# Fitting a minibinder to an SCP-2 family protein

A surface that mixes exposed hydrocarbon with charge poses a double problem: a binder must cover the greasy parts without stranding charged groups away from water or a partner. Here that surface belongs to an SCP-2 sterol transfer family protein from Micromonosporaceae, possibly a single domain of it. Its helices display leucines, valine and aromatic rings alongside lysine, arginine and glutamate.

Target sequence: MSETTREFFDALERHGHERLLKKTNGTIRFDLEHDHQVDHWLVEIRGGAVRVSQQNSDADTVVRSDNAFFDRMVRGEAKPLPAWLRNDITTEGKFQFIVLLERLFAPPPGARHPRLAVRDGGSDEK

The starting binder has 66 residues and three helices: DKLEELFEFLKEIVEDAEDLRDFYTEIYREFIEEVEKGGNISPEKSKFVFVLLFAHQILIKEYENN

The predicted pose of the binder on its target:
Amino acid sequence: MSETTREFFDALERHGHERLLKKTNGTIRFDLEHDHQVDHWLVEIRGGAVRVSQQNSDADTVVRSDNAFFDRMVRGEAKPLPAWLRNDITTEGKFQFIVLLERLFAPPPGARHPRLAVRDGGSDEK
Amino acid sequence: DKLEELFEFLKEIVEDAEDLRDFYTEIYREFIEEVEKGGNISPEKSKFVFVLLFAHQILIKEYENN
Repeated sequence: MSETTREFFDALERHGHERLLKKTNGTIRFDLEHDHQVDHWLVEIRGGAVRVSQQNSDADTVVRSDNAFFDRMVRGEAKPLPAWLRNDITTEGKFQFIVLLERLFAPPPGARHPRLAVRDGGSDEK
Repeated sequence: DKLEELFEFLKEIVEDAEDLRDFYTEIYREFIEEVEKGGNISPEKSKFVFVLLFAHQILIKEYENN
């Protein structure tokens, strides 16, 4: 398990409510693959409050990714929607999951607004 | 039914018309950039993105008219 992955989920549990509205509810399981292993991270969202655990439980949506690629998304070097379109991550379950994923991954500092992300020319330029 | 579920979900995660407009713009840009790269985007995923963009436009108009 990478330090980037652990830090992401720890931060999500502590500060996720700052990114999510109080009306947000749902469960997402992240299946992160590395070295012939799969780590399961269950994210439960109730009224915008986030709880994270390492469980292989059913969820509204299951997201599968190579762990190294997941860490790139955490660092803002890749974005969830483009990654999903290219099959760099795969999902099963409710189709609205991609919208929630975009909310869960914080943009890089100074790129919170779409205009700023484009002008910044950061890690999302190719 | 799926469009209706999407409306309710969007209302859960966006706050107002400005937030909706910003999110719409981001999704549109990201989708177009992937199309321009010549990526092999499945018809099912493309259809979902179009439905998602359509839902955003409807909700933006709803929020701005109220």

All structures and outcomes here are computed, and none comes from an assay. Replacements always name binder residues. Each mutant is made from, and compared with, the best design so far, called the reference.

## 1. L10W and V14W

Would the mutant carrying L10W and V14W bind the target better or worse than the reference?

Prediction: Far worse.

Binder L10, in helix 1, only grazes target V99, while V14, in the following loop, brushes target L21, K23 and R103. Tryptophans could fill out such light contacts, but the mutant has no reliable placement on the target. Two large rings may be more than this region can hold.

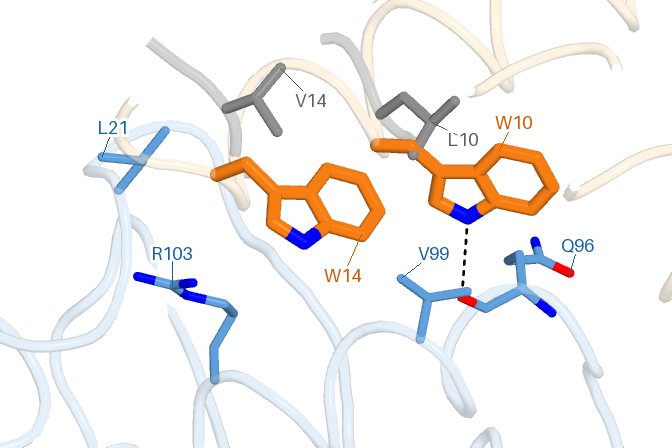
L10W and V14W near target L21, Q96, V99 and R103, with old side chains gray, new ones orange and target residues blue. These views use one predicted model apiece and draw its polar contacts as dashes; the description keeps to bonds found in a majority of the models.

## 2. K11Q and E34M

With K11Q and E34M, does the binder lose or gain affinity?

Prediction: It loses a great deal.

Binder K11, in helix 1, hydrogen-bonds to target K23 through its backbone, which glutamine could also do. E34, in helix 2, lies against target P82, L85 and R86 and forms a salt bridge with that arginine. Methionine cannot supply the charge, a plausible cost, though the mutant's position is too uncertain to confirm it.

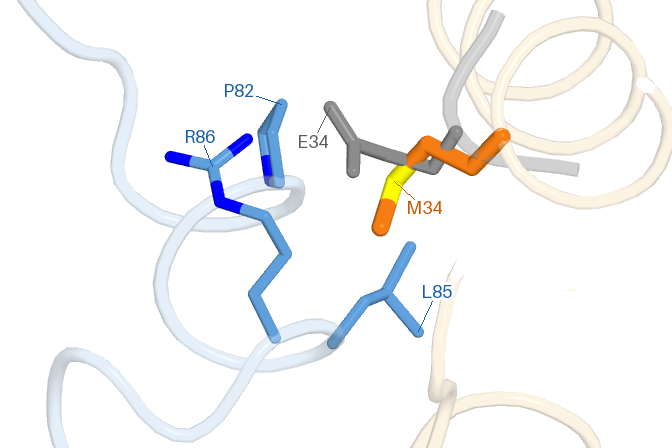
E34M beside target P82, L85 and R86, with the mutant laid onto the reference pose.

## 3. F9Y and E30N

If the binder carried F9Y and E30N, would its binding get stronger?

Prediction: No, it would weaken.

In helix 1, binder F9 touches target Q96 and L100; the more polar tyrosine keeps only Q96. In helix 2, asparagine preserves E30's contact with target L81 and P82 and removes a like charge near target E102, but gives up the salt bridge to target K79. Either lost interaction could outweigh that relief.

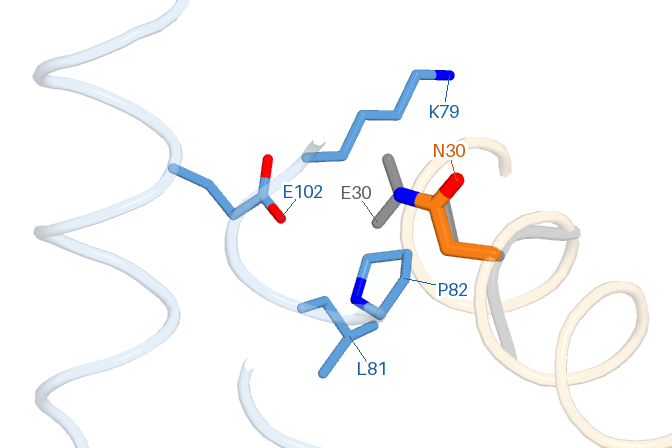
E30N among target K79, L81, P82 and E102.

## 4. L6V, R29P and E34I

In which direction do L6V, R29P and E34I push binding?

Prediction: Steeply downward.

Binder L6, in helix 1, scarcely reaches target Q96. Replacing R29 removes a positive charge near target K79, but proline lacks the backbone NH that helix 2 needs. Isoleucine at 34 also cannot pair with target R86. No dependable complex emerges, perhaps because of the disturbed helix, the missing charge or both.

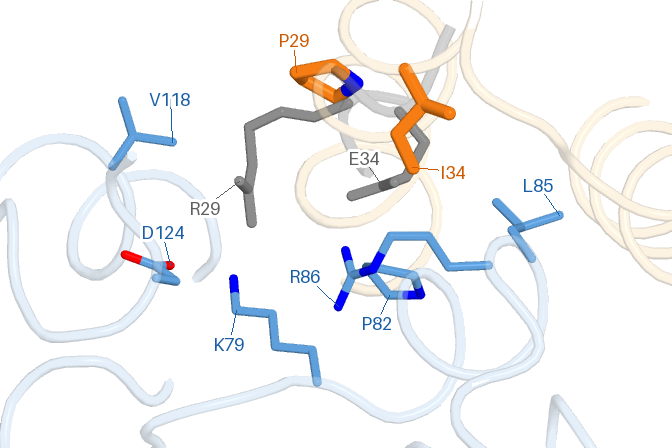
E34I and R29P laid onto the reference pose, near target K79, P82, L85 and R86.

## 5. F9M and D19W

Does the mutant with F9M and D19W bind less well than the reference?

Prediction: Yes, much less well.

Methionine puts a flexible chain where the ring of binder F9 meets target Q96 and L100. Tryptophan removes the acid with which D19, in helix 2, pairs with target R103. The mutant finds no convincing pose, and either replacement could be responsible.

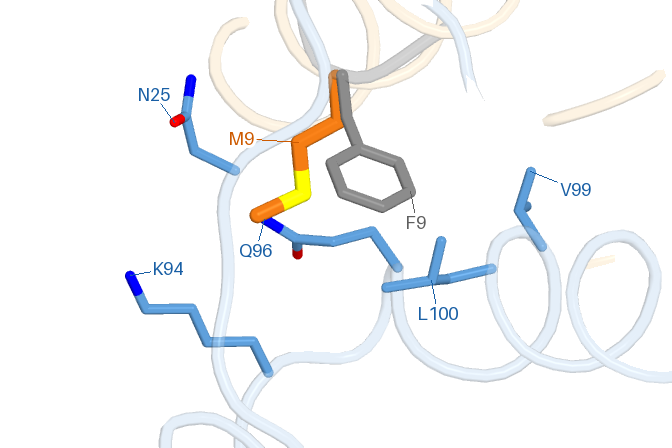
F9M laid onto the reference pose, near target K94, Q96, V99 and L100.

## 6. R29G and E34H

Would the mutant with R29G and E34H bind the target better or worse than the reference?

Prediction: Much worse.

Glycine relieves the repulsion between binder R29 and target K79, but its flexibility tends to loosen helices. Histidine is mostly neutral, a poor substitute for E34 opposite target R86. Both are possible costs, although the modelled arrangement is too doubtful to show new contacts.

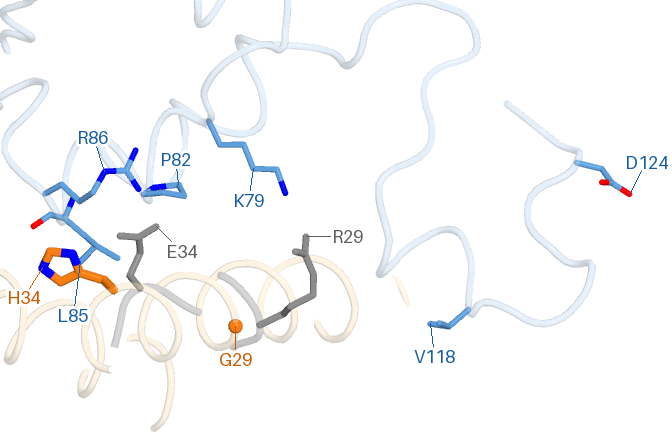
E34H and R29G near target K79, P82, L85 and R86.

## 7. K11W and E30K

Can you tell whether the mutant with K11W and E30K loses or gains affinity?

Prediction: It loses heavily.

Tryptophan adds bulk where the backbone of binder K11 meets target K23. Lysine at 30 might attract target E102, but it also turns the partner of target K79 into a like charge. With no trustworthy pose, the effects of bulk and charge reversal cannot be separated.

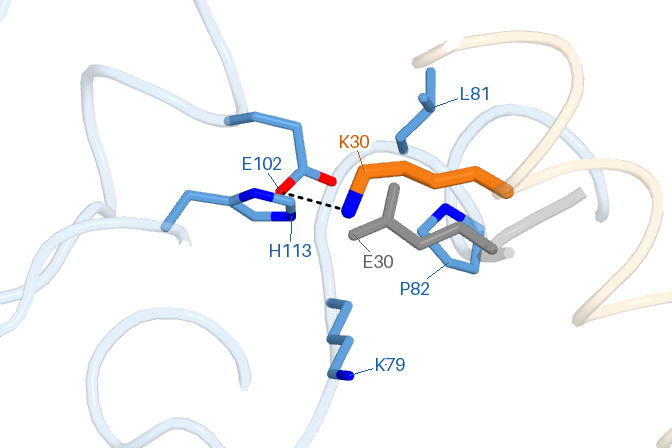
E30K near target K79, L81, P82 and E102.

## 8. D19P, E26N and E34D

Would binding strengthen if the binder carried D19P, E26N and E34D?

Prediction: No, it would weaken sharply.

All three lie in helix 2. Asparagine at 26 removes a like charge near target E102, but proline at 19 cannot form the salt bridge with target R103. Aspartate at 34 keeps its charge with less reach toward target R86. The mutant's placement is unresolved, so these costs remain inferences.

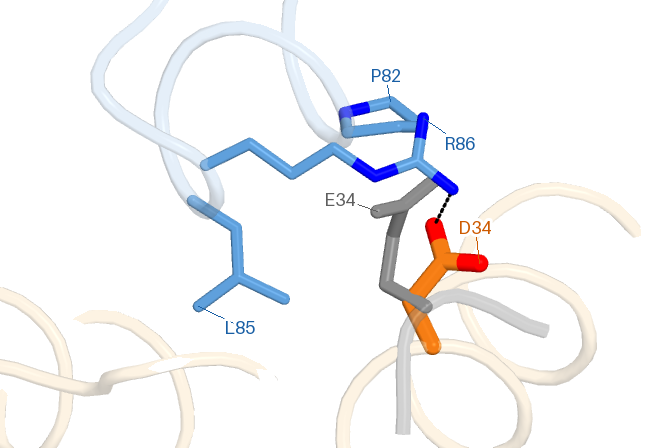
E34D beside target P82, L85 and R86.

## 9. E12L and E18P

Which way do E12L and E18P move binding?

Prediction: A long way down.

Binder E12, in helix 1, rests against target K23 and hydrogen-bonds to target T24 through its backbone. Leucine may suit this polar loop poorly. E18 has no lasting target contact, so a proline there would presumably act through the shape of helix 2. The mutant settles into no clear binding position.

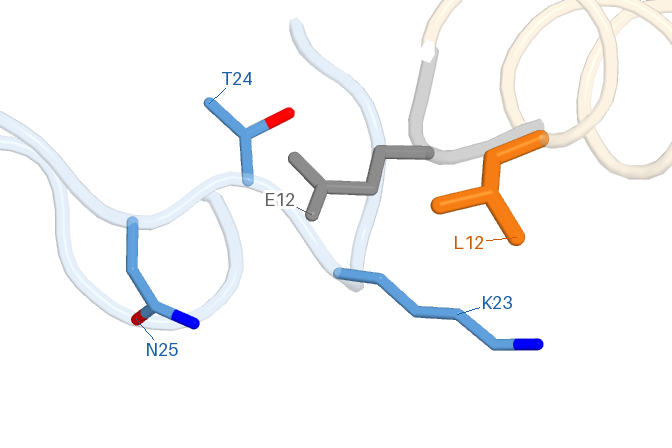
E12L beside target K23, T24 and N25.

## 10. L10M, E34W and K45A

Is binding poorer with L10M, E34W and K45A?

Prediction: Yes, far poorer.

L10M alters a marginal contact with target V99, and E34W removes the acid facing target R86. Binder K45, in helix 3, lies along target W84 and L85 and hydrogen-bonds to the W84 backbone and to target N87. Alanine has neither that length nor an amino group. The pose becomes unreliable, possibly because neighbouring anchors disappear together.

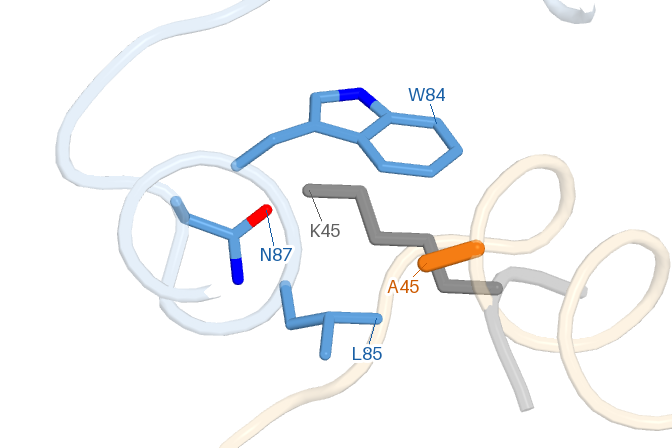
K45A near target W84, L85 and N87.

## 11. L6F, E30S and F31V

Would a mutant with L6F, E30S and F31V bind better or worse than the reference?

Prediction: Worse by a wide margin.

Binder L6 and F31 only skim target Q96 and L85, respectively, so changing their size may matter more to the binder's own core. Serine at 30 lacks the charge to pair with target K79. No credible pose is available to distinguish these explanations.

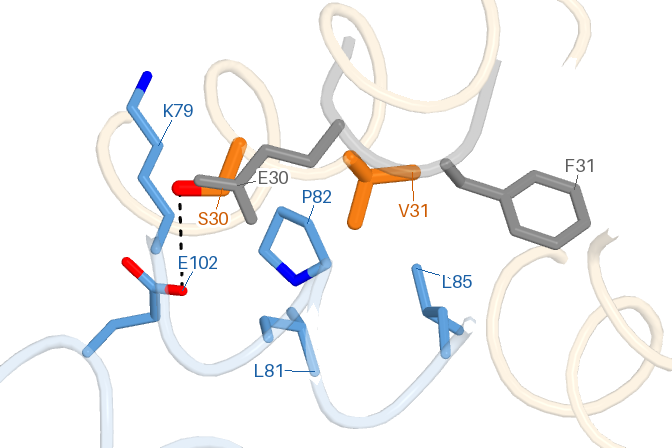
E30S and F31V near target K79, L81, P82, L85 and E102.

## 12. I27T and G39T

Do I27T and G39T bring a loss or a gain in affinity?

Prediction: A gain.

In helix 2, threonine keeps the contact that I27 makes with target L81. In the next loop, G39 has no persistent partner, whereas T39 rests against target R86. Elsewhere, binder E26 gains a salt bridge to target K79, binder K45 reaches target F95, and binder E12 adds a hydrogen bond between its backbone and that of target T24.

These scattered gains suggest a small reseating of the binder, though neither threonine is tested alone. Both pass into the new reference.

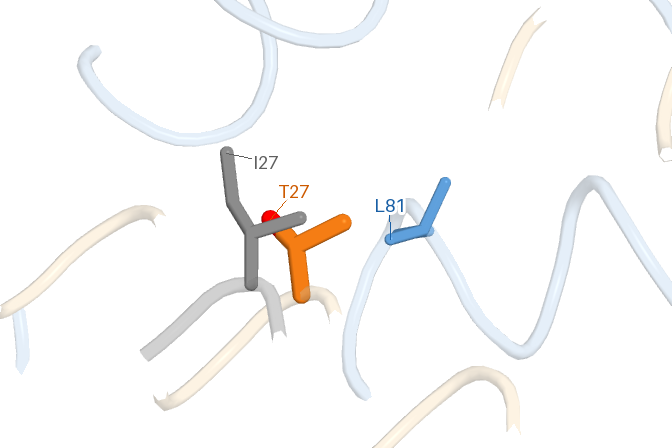
I27T beside target L81.

## 13. E5R, E12I and I41M

If the binder took on E5R, E12I and I41M, would it hold the target more tightly?

Prediction: No, much more weakly.

In this reference, helix 1 residue E5 forms a salt bridge with target K94, which arginine would repel. Isoleucine puts a greasy branch where E12 meets target T24, and methionine reshapes loop residue I41 against target L85. The charge reversal is a natural suspect, but the mutant cannot be placed with confidence.

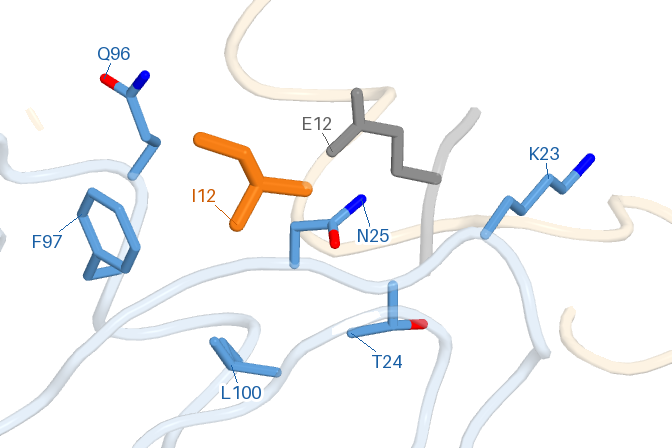
E12I laid onto the reference pose, near target K23, T24, N25 and L100.

## 14. D19E, K45R and F48Y

Where do D19E, K45R and F48Y send binding?

Prediction: Sharply downward.

Each replacement looks conservative. Yet glutamate lengthens the acid facing target R103, and arginine changes the geometry of the group bonding to target W84 and N87. Tyrosine adds a hydroxyl where binder F48, in helix 3, nestles among target W84, F95, Q96 and I98. No firm pose survives, suggesting that at least one position needs a precise fit.

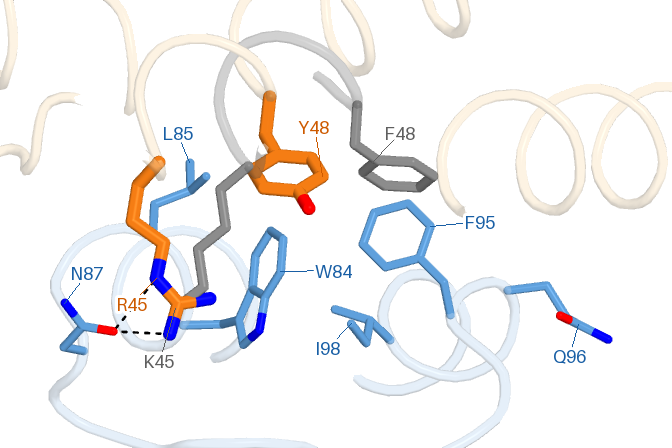
K45R and F48Y near target W84, L85, N87, F95, Q96 and I98.

## 15. E12Q and V14Y

Does the mutant with E12Q and V14Y bind less well than the reference?

Prediction: No, it binds better.

Glutamine keeps position 12 polar and its backbone bonded to target T24, although the backbone-to-backbone bond goes. Where V14 only brushes target L21 and R103, tyrosine lies against target V99. Binder I13 also gains contact with R103, and binder E44 with target F95.

Covering more nonpolar surface may help, and the tyrosine shows that an aromatic ring can fit at 14. The pair shares the credit and enters the reference.

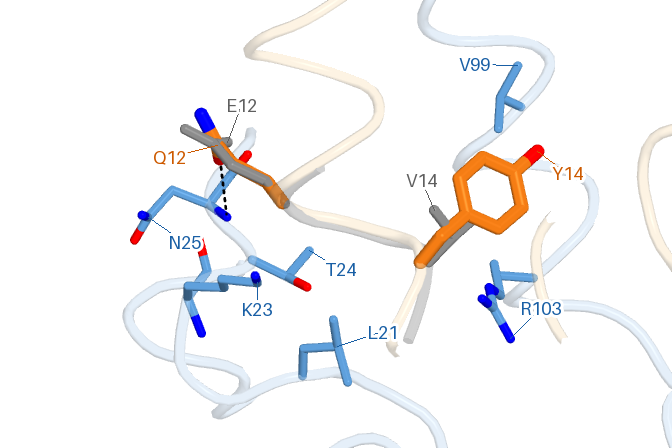
E12Q and V14Y near target L21, K23, T24, N25, V99 and R103.

## 16. I13L and D16T

Would the mutant with I13L and D16T bind better or worse than the reference?

Prediction: Far worse.

Binder I13, at the end of helix 1, touches target V99, L100 and R103, with a backbone hydrogen bond to the arginine. Loop residue D16 has no regular partner. In the mutant the binder shifts, and both new side chains meet target L21 instead. Binder E5, K11 and Q12 lose their bonds to target K94, K23 and T24, respectively, so the displacement of helix 1 probably accounts for the decline.

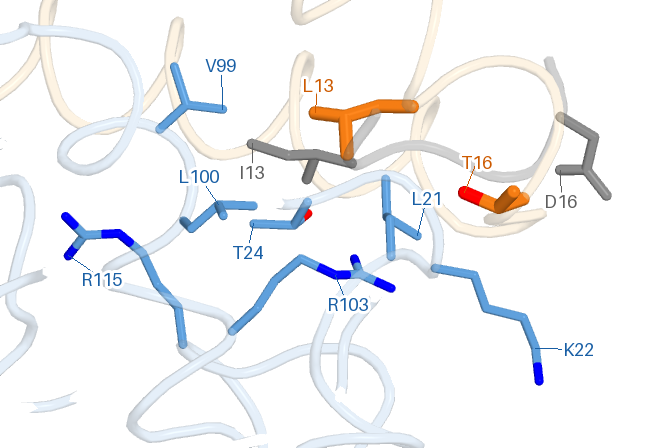
I13L and D16T near target L21, T24, V99, L100 and R103.

## 17. I13L, E15D and F23A

Is affinity lost or gained with I13L, E15D and F23A?

Prediction: It is gained.

This time binder L13 stays on target V99 and L100, though it lets go of R103. Loop residue 15 trades a salt bridge with target R119 for contact with target L21. In helix 2, alanine gives up the contact between F23 and target R103, and binder L10 leaves target V99.

These mostly lost contacts do not explain the improvement. Leucine is evidently acceptable at 13 in this setting, which points to D16T, or its pairing with I13L, in the previous mutant. All three replacements join the reference.

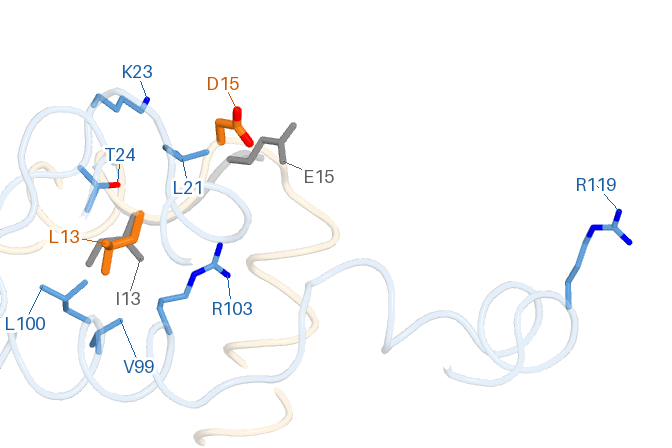
I13L and E15D near target L21, V99, L100, R103 and R119.

## 18. F9V and Y14M

Would F9V together with Y14M strengthen binding?

Prediction: No, it would weaken it greatly.

Binder F9 now lies against target Q96 and F97, and Y14 against target V99 and R103. Valine is much smaller than phenylalanine, and methionine lacks tyrosine's flat face. The mutant has no well-defined pose, consistent with one or both rings helping to seat the binder.

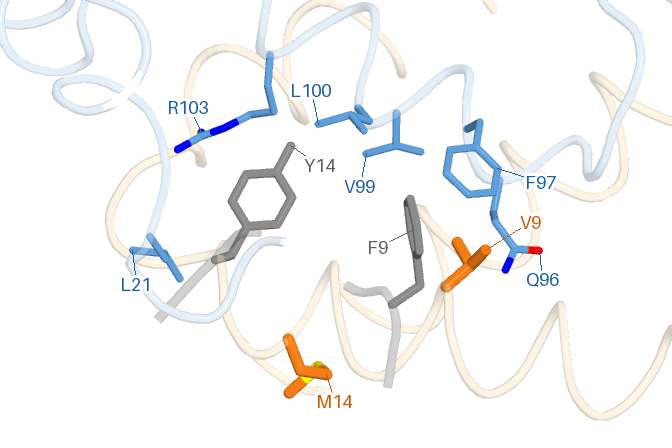
F9V and Y14M laid onto the reference pose, near target Q96, F97, V99, L100 and R103.

## What the target asks of a binder

The best design is mutant 17, which carries E12Q, I13L, V14Y, E15D, F23A, I27T and G39T. It is predicted to bind far better than the start, with a confidently modelled interface.

Final sequence: DKLEELFEFLKQLYDDAEDLRDAYTETYREFIEEVEKGTNISPEKSKFVFVLLFAHQILIKEYENN

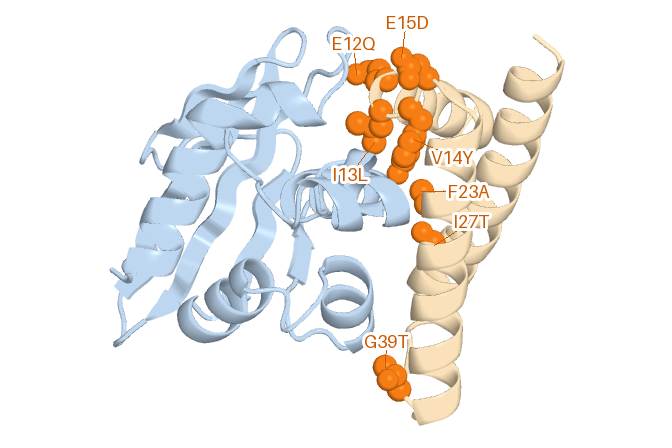
The final complex, with the target pale blue, the binder pale orange and side chains that differ from the start as orange spheres.

The predictions favor nonpolar cover for the target helix running from F95 to R103. Binder F9 meets Q96 and F97, L13 covers V99 and L100, Y14 and L52 adjoin V99, and F48 fits against target W84, F95 and Q96. Along the neighbouring target helix, binder T27 and E30 touch L81, while I41 touches L85.

Around these contacts, they favor acids facing the target's bases: binder E5 with K94, D19 with R103, E26 with K79 and E34 with R86. They also favor a polar residue at 12 beside target T24 and N25, a small threonine at 39 against target R86, and lysine at 45 to hydrogen-bond with target W84 and N87.

Every mutant that replaces binder F9, D19, E30, E34 or K45 is predicted to bind worse, as is every one that introduces tryptophan, puts proline or glycine in helix 2, or makes position 12 greasy. Because replacements always come in groups, these are combinations to avoid rather than verdicts on single residues. Overall, the predictions favor preserving the helices and charge pairs while adjusting the fit in and beside the binder's loops.